# Minibinder mutations against a Caulobacterales SMI1/KNR4 family protein

The target was an SMI1/KNR4 family protein from Caulobacterales, possibly a single domain of it, and the binder was a 70-residue minibinder. Every structure and binding outcome described here was predicted by computation, not measured.

Target sequence: MTIENLKQQVAAPDAPFEAFEGPWEPIEAELRTPLPQDYKDFVRLYGNGYFMEFLGIYVPRTSNPNTRFERNAPLISRMFLEAAEEDDEELTYPFWPTPSGLISFGATDNGDMLFWRAQGHPDTWRVVIWDRGLQTFEALDCDLTDFLAGLATGDIQPEAFPGDLLVCDHLFQPHTEGAGEE

Starting binder sequence: MRFSINARKISGGGWRFLVYDKEDGILLVRVDVSKDGEATLYPIGSKRPATEEDKEEVLELVRALYERLR

Predicted starting complex, target first:
Amino acid sequence: MTIENLKQQVAAPDAPFEAFEGPWEPIEAELRTPLPQDYKDFVRLYGNGYFMEFLGIYVPRTSNPNTRFERNAPLISRMFLEAAEEDDEELTYPFWPTPSGLISFGATDNGDMLFWRAQGHPDTWRVVIWDRGLQTFEALDCDLTDFLAGLATGDIQPEAFPGDLLVCDHLFQPHTEGAGEE
Amino acid sequence: MRFSINARKISGGGWRFLVYDKEDGILLVRVDVSKDGEATLYPIGSKRPATEEDKEEVLELVRALYERLR
Repeated sequence: MTIENLKQQVAAPDAPFEAFEGPWEPIEAELRTPLPQDYKDFVRLYGNGYFMEFLGIYVPRTSNPNTRFERNAPLISRMFLEAAEEDDEELTYPFWPTPSGLISFGATDNGDMLFWRAQGHPDTWRVVIWDRGLQTFEALDCDLTDFLAGLATGDIQPEAFPGDLLVCDHLFQPHTEGAGEE
Repeated sequence: MRFSINARKISGGGWRFLVYDKEDGILLVRVDVSKDGEATLYPIGSKRPATEEDKEEVLELVRALYERLR
């Protein structure tokens, strides 16, 4: 529910890389919705990095486009909508910009995709995971910070994620400047 | 260039390269390079899988980037 629960389980870095402190108005205008307060707190305190050597949470305005929230969230929605149209299939969920549709906030190193179900007040949004291997959705009964905290404690074990997720040297690591792109 | 790459160091002194299609943003390939330079390629993309030509181009790019980063 709050950033404090996450901080108890996963220490925030002393020097977060590409932390985003706002202004939020342009980001929210592009997504046509307010965003969860716990997400805003997360990107301010943790910045651009990755969890458990396996997944990353998009941050607004990052230099690398592959971690940039306002680039990737619409792009991922377009990918699902176009694929469903090509295959003449119904999607299990609506996708942004459809009201209450899924909004992507991150991805795993195996191509699984992490979403909010943007239903109701942003602070009540729940996590939904697209399992790339099975090509199915897994809905979780938690918000972003409870999800990340639960991964760190082992209390949340998504079917899409490896069973040895907690076998890692660091629970969170900032990205380093100059890594990747082009 | 069709690819965009996000690289980061991983435990054990190796590197992980996430390779995306620039235009549609789909993760196509993950390449892990060990401390000793051994590369392992994992094809990820499901809708437009990387071709064998894509994989070869990706490995050339990843090896060049790895030499610069190590």

The site combined polar loops with a more hydrophobic region. The target's loops supplied E53, N64, N66, D109, N110 and R132, along with a C-terminal tail ending at E182. Nonpolar surface came from its helical residues L75 and M79 and its strand residues Y50, M113 and W130.

In the starting complex, binder strand residues R8 and R16 formed salt bridges with target D109, while binder L18 and R30 lay against the same aspartate. Binder I5 paired backbone to backbone with target E181. Each mutant was made from, and compared with, the best design so far, called the incumbent.

## 1. S46Y

S46Y was predicted to boost binding greatly. The serine, in a binder loop, had only grazed target Q135, whereas the tyrosine lay against target M79, F80, A83 and W130. Covering this hydrophobic patch with an aromatic ring probably outweighed the loss of a hydrogen bond between the backbone of binder I44 and target R132. The mutant became the incumbent.

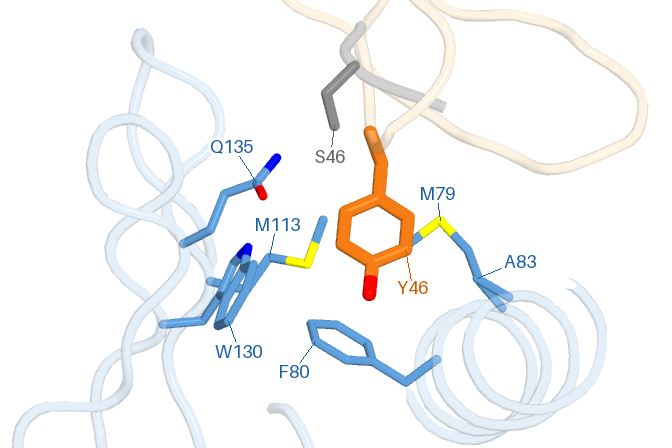
S46Y, with the old side chain in gray, the new one in orange, and target M79, F80, A83, M113, W130 and Q135 in blue. Dashes in these pictures mark polar contacts in a single prediction; the text counts only contacts that most of the models share.

## 2. Y20S

With Y20S, the modelled interaction got much weaker. The tyrosine on the binder's second strand had rested against target N66, which the serine hardly reached. Binder N6 also lost its hydrogen bond to that asparagine, and binder Y46 lost contact with target F80. The ring at position 20 may therefore have steadied the interface beyond its own contact. Y20 was retained.

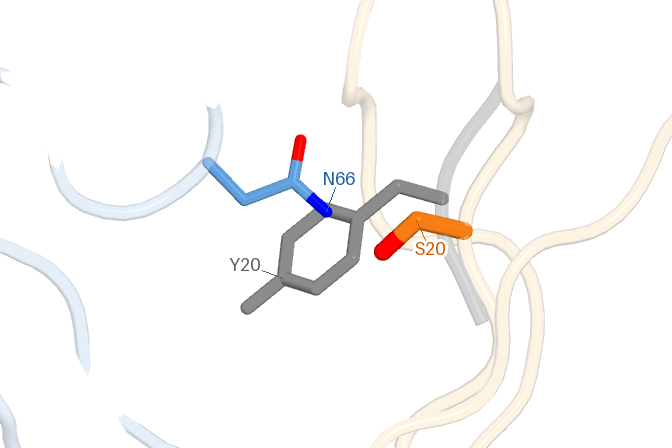
Y20S beside target N66.

## 3. G45Y

The modelled interface deteriorated with G45Y. The loop glycine had been just within reach of target R132, but the tyrosine found no stable partner. Next to it, binder Y46 lost target F80 and A83, and binder K47 also lost A83. Glycine may have allowed a loop shape that a bulky residue disturbed. The mutation was dropped.

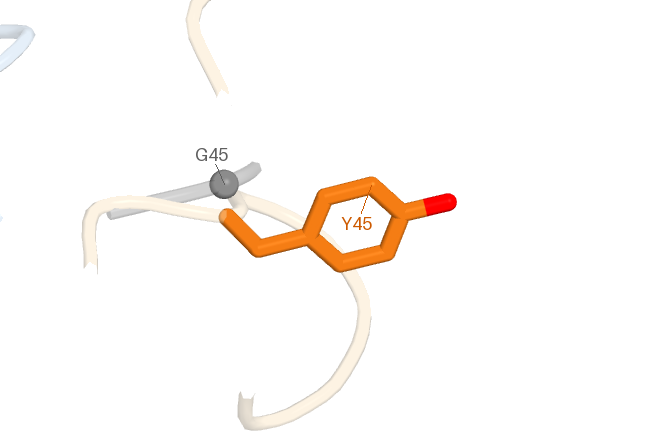
G45Y, with no target residue near enough to be drawn.

## 4. K47T

K47T left predicted binding about the same. The loop lysine had touched target A83 and formed a salt bridge with target D87; the threonine leaned on target M79 instead. Elsewhere, binder I26 gained contact with target L75, binder Y46 lost target A83, and binder K22 lost its backbone hydrogen bond to target R71. Gains and losses apparently balanced, and the incumbent stayed.

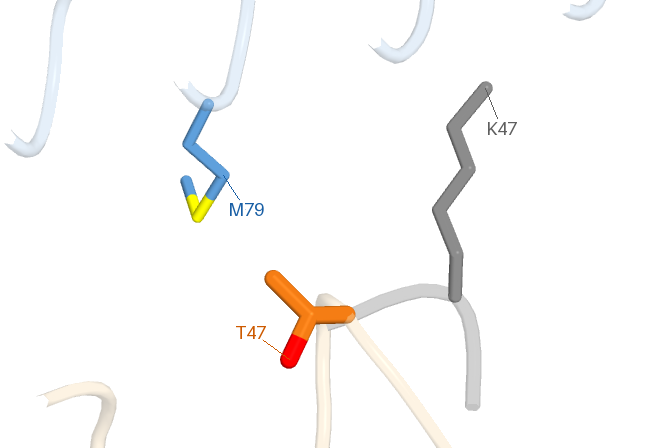
K47T near target M79, with the old binder superimposed on the new pose.

## 5. K47L

The K47L mutant was predicted to bind about as tightly as the incumbent. Leucine gave up the salt bridge and settled against target M79, F80 and A83. Meanwhile, binder Y46 exchanged target F80, A83 and W130 for G111 and M113. The neighbouring side chains may simply have redistributed the available hydrophobic surface between them. K47 was kept.

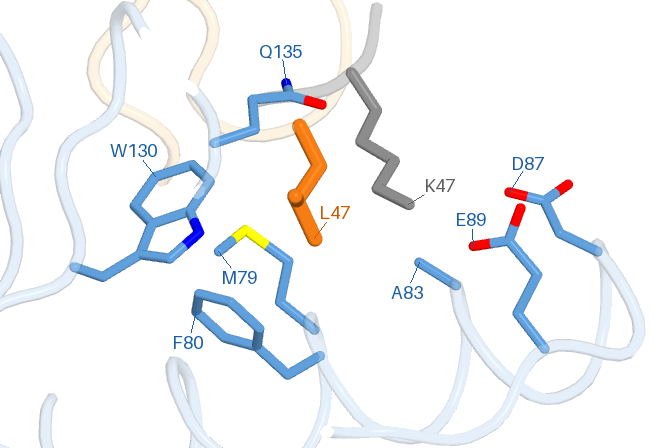
K47L among target M79, F80, A83, D87, E89, W130 and Q135.

## 6. I10L

I10L made little difference to the modelled interaction. On the binder's first strand, leucine made fuller contact with target E53 than isoleucine had. A nonpolar side chain cannot pair with a carboxylate, which may be why the closer fit brought no clear benefit. The mutation was not carried forward.

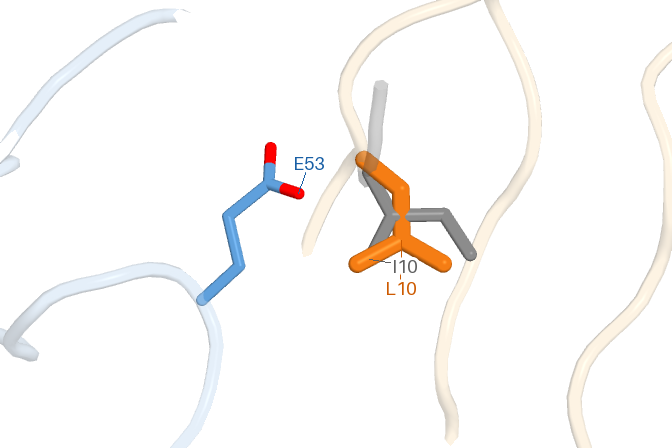
I10L next to target E53.

## 7. R30L

R30L was predicted to diminish binding sharply. The arginine on the binder's third strand had lain against target D109 and hydrogen-bonded to target N110. The mutant could not be placed reliably on the target, so its contacts were unknown. Leucine lacks arginine's reach, positive charge and side-chain hydrogen-bond donors, all of which plausibly suited this acidic, polar loop. R30 stayed.

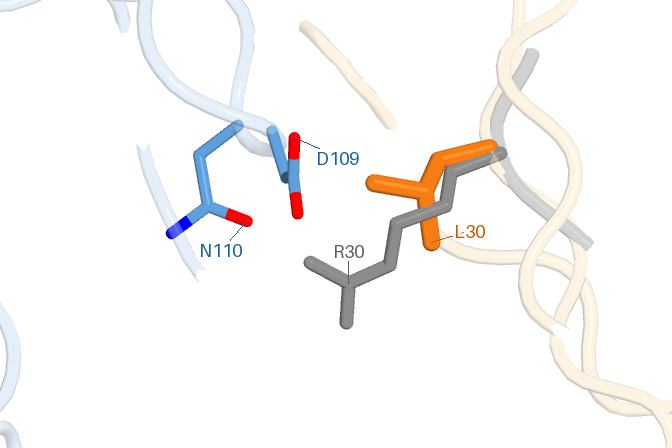
R30L with target D109 and N110, the mutant superimposed on the earlier design's pose.

## 8. A7T

The modelled interface was essentially unchanged by A7T. The first-strand alanine had skimmed target G178, A179 and G180, and the threonine remained only marginally in touch with G178 and A179. Its extra bulk and hydroxyl seemed to find little to engage on the target's tail. The incumbent kept A7.

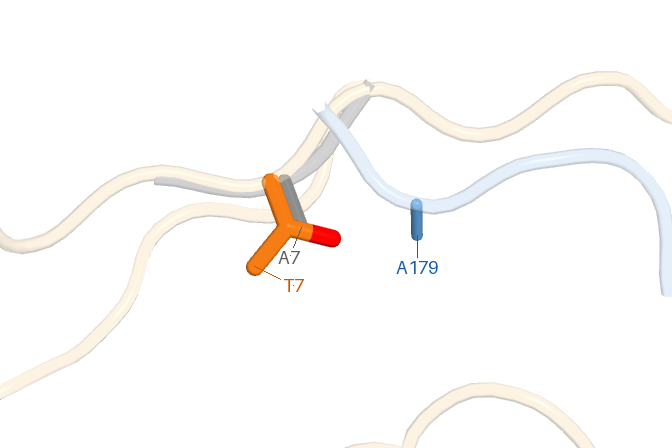
A7T alongside target A179.

## 9. N6M

N6M had no clear effect on predicted binding. The first-strand asparagine had hydrogen-bonded to target N64 and N66. Methionine replaced those bonds with packing against target N64, N66, T67 and H175, so broader contact may have compensated for the lost polar interactions. The mutation was not adopted.

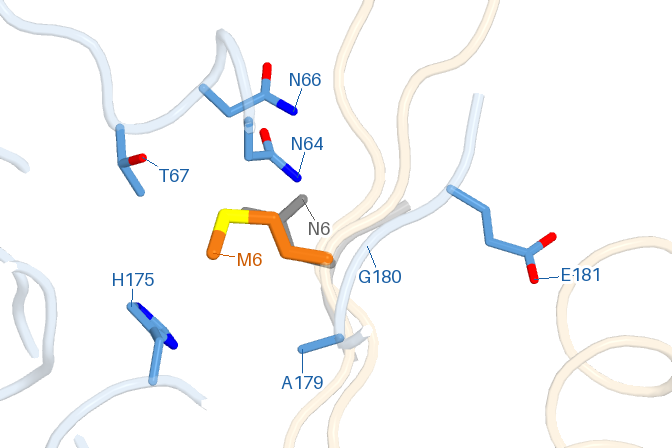
N6M with target N64, N66, T67, H175, A179, G180 and E181.

## 10. S4E

With S4E, the modelled interaction held at about the same strength. The first-strand serine had hydrogen-bonded to target N66, while the glutamate only brushed target N64, P65 and N66. Binder I26 gained contact with target L75, and binder K22 lost its backbone hydrogen bond to target R71. The serine's bond appeared to be either minor or readily offset. S4 remained.

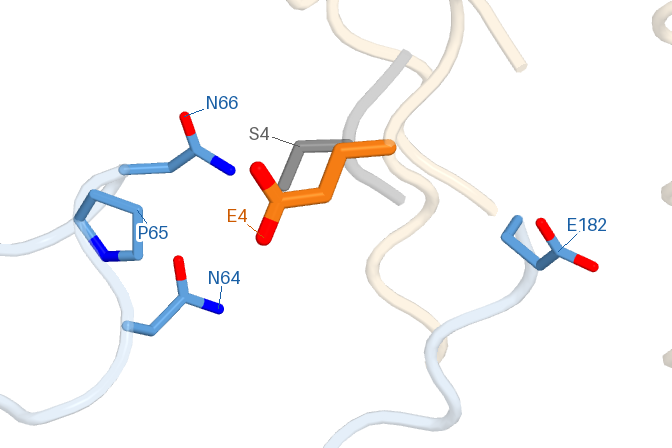
S4E near target N64, P65, N66 and E182.

## 11. E38R

E38R was predicted neither to boost nor to diminish binding appreciably. This position on the binder's fourth strand made no persistent target contact with either side chain, which probably explains why reversing its charge mattered so little. The incumbent was unchanged.

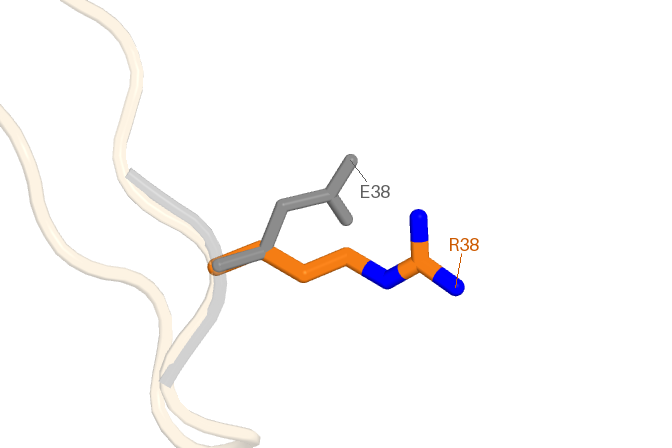
E38R, with no target residue close enough to appear.

## 12. N6I

Predicted binding stayed roughly level with N6I. Isoleucine rested against target N66 in place of the asparagine's hydrogen bonds to N64 and N66. Along the same strand, backbone hydrogen bonds appeared from binder I5 to target N64 and from binder K9 to target Y50. As with methionine, other contacts seemed able to stand in for those of the asparagine. N6 was retained.

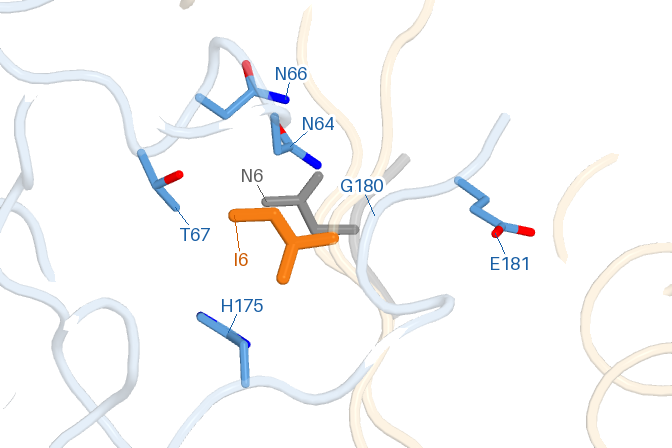
N6I with target N64, N66, T67, H175, G180 and E181.

## 13. I44L

The I44L mutant was predicted to bind much as the incumbent did. Both side chains sat against target N110 and R132 from the same binder loop, suggesting that this spot accepted either branching pattern. I44 stayed in place.

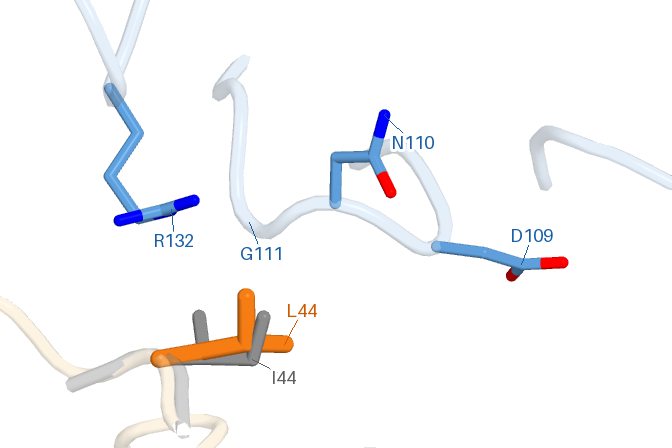
I44L beside target D109, N110, G111 and R132.

## 14. M1S

The modelled interaction got stronger with M1S. At the binder's N-terminus, methionine had made only glancing contact with target E182, whereas serine sat against it. A small polar residue may have fitted the acidic end of the target's tail more easily, although this modest contact change did not fully explain the gain. The mutant became the incumbent, carrying M1S/S46Y.

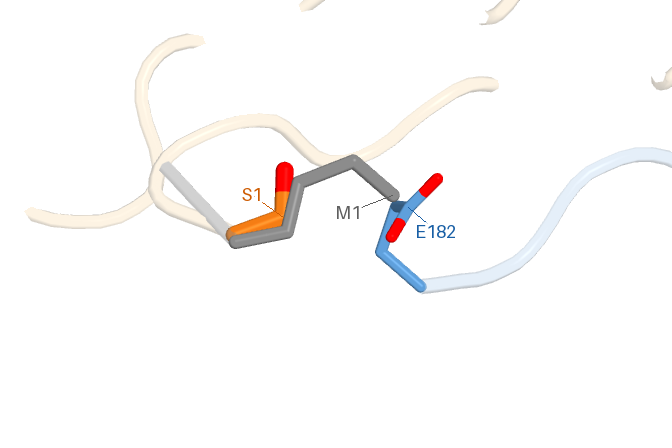
M1S next to target E182.

## 15. I26L

The I26L mutant was predicted to bind more tightly. From the binder's third strand, isoleucine had contacted target M79, while leucine reached both L75 and M79 on the target helix. Binder Y46 lost target F80 and A83 but gained G111 and M113, including a hydrogen bond to the G111 backbone. Binder K47 lost its salt bridge with target D87.

Leucine's shape probably fitted the helix better. However, contacts with target L75, G111 and M113 had also appeared in mutants with no predicted gain, so their combination or the new hydrogen bond may have been what mattered. The mutation was kept.

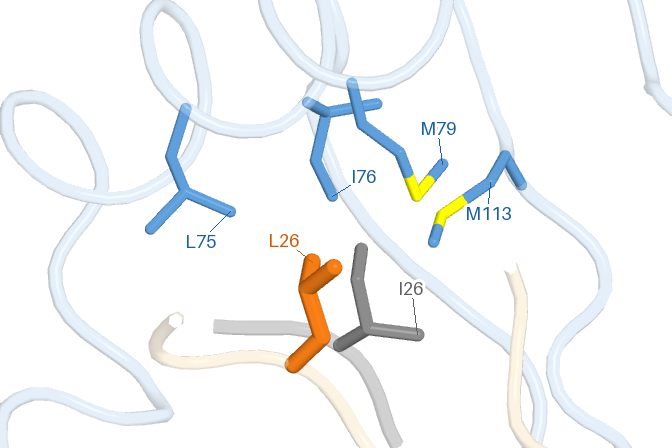
I26L with target L75, I76, M79 and M113.

## The resulting design

The best design overall was M1S/I26L/S46Y. It was predicted to bind far more tightly than the starting binder, and its interface was modelled with confidence.

Final binder sequence: SRFSINARKISGGGWRFLVYDKEDGLLLVRVDVSKDGEATLYPIGYKRPATEEDKEEVLELVRALYERLR

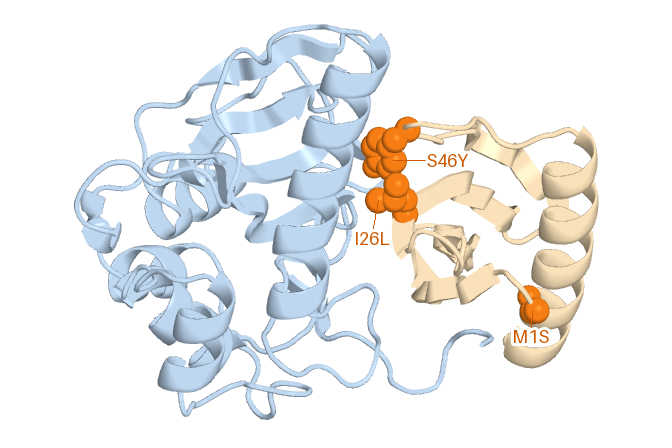
The whole final complex, with the target in pale blue, the binder in pale orange and the M1S/I26L/S46Y side chains as orange spheres.

## What this target wants from a binder

The predictions favored covering the target's hydrophobic region, with tyrosine at binder position 46 against target M79, M113 and W130, and leucine at position 26 against target L75 and M79. At the polar loops, they favored a tyrosine ring at position 20 beside target N66 and arginine at position 30 beside target D109 and N110. At position 1, small, polar serine was preferred to methionine near target E182.

Binder R8, R16 and L18 also surrounded target D109, and the backbones of binder I5 and A7 paired with the target's tail, although the contribution of these contacts was not tested directly. Binder positions 4, 6, 7, 10, 38, 44 and 47 tolerated the mutations tried without a clear gain.

The predictions argued against shrinking binder Y20 to serine, replacing R30 with nonpolar leucine, or putting a bulky ring in place of G45. An added aromatic side chain was favored where it met hydrophobic target surface, and disfavored one position away, where it found no partner.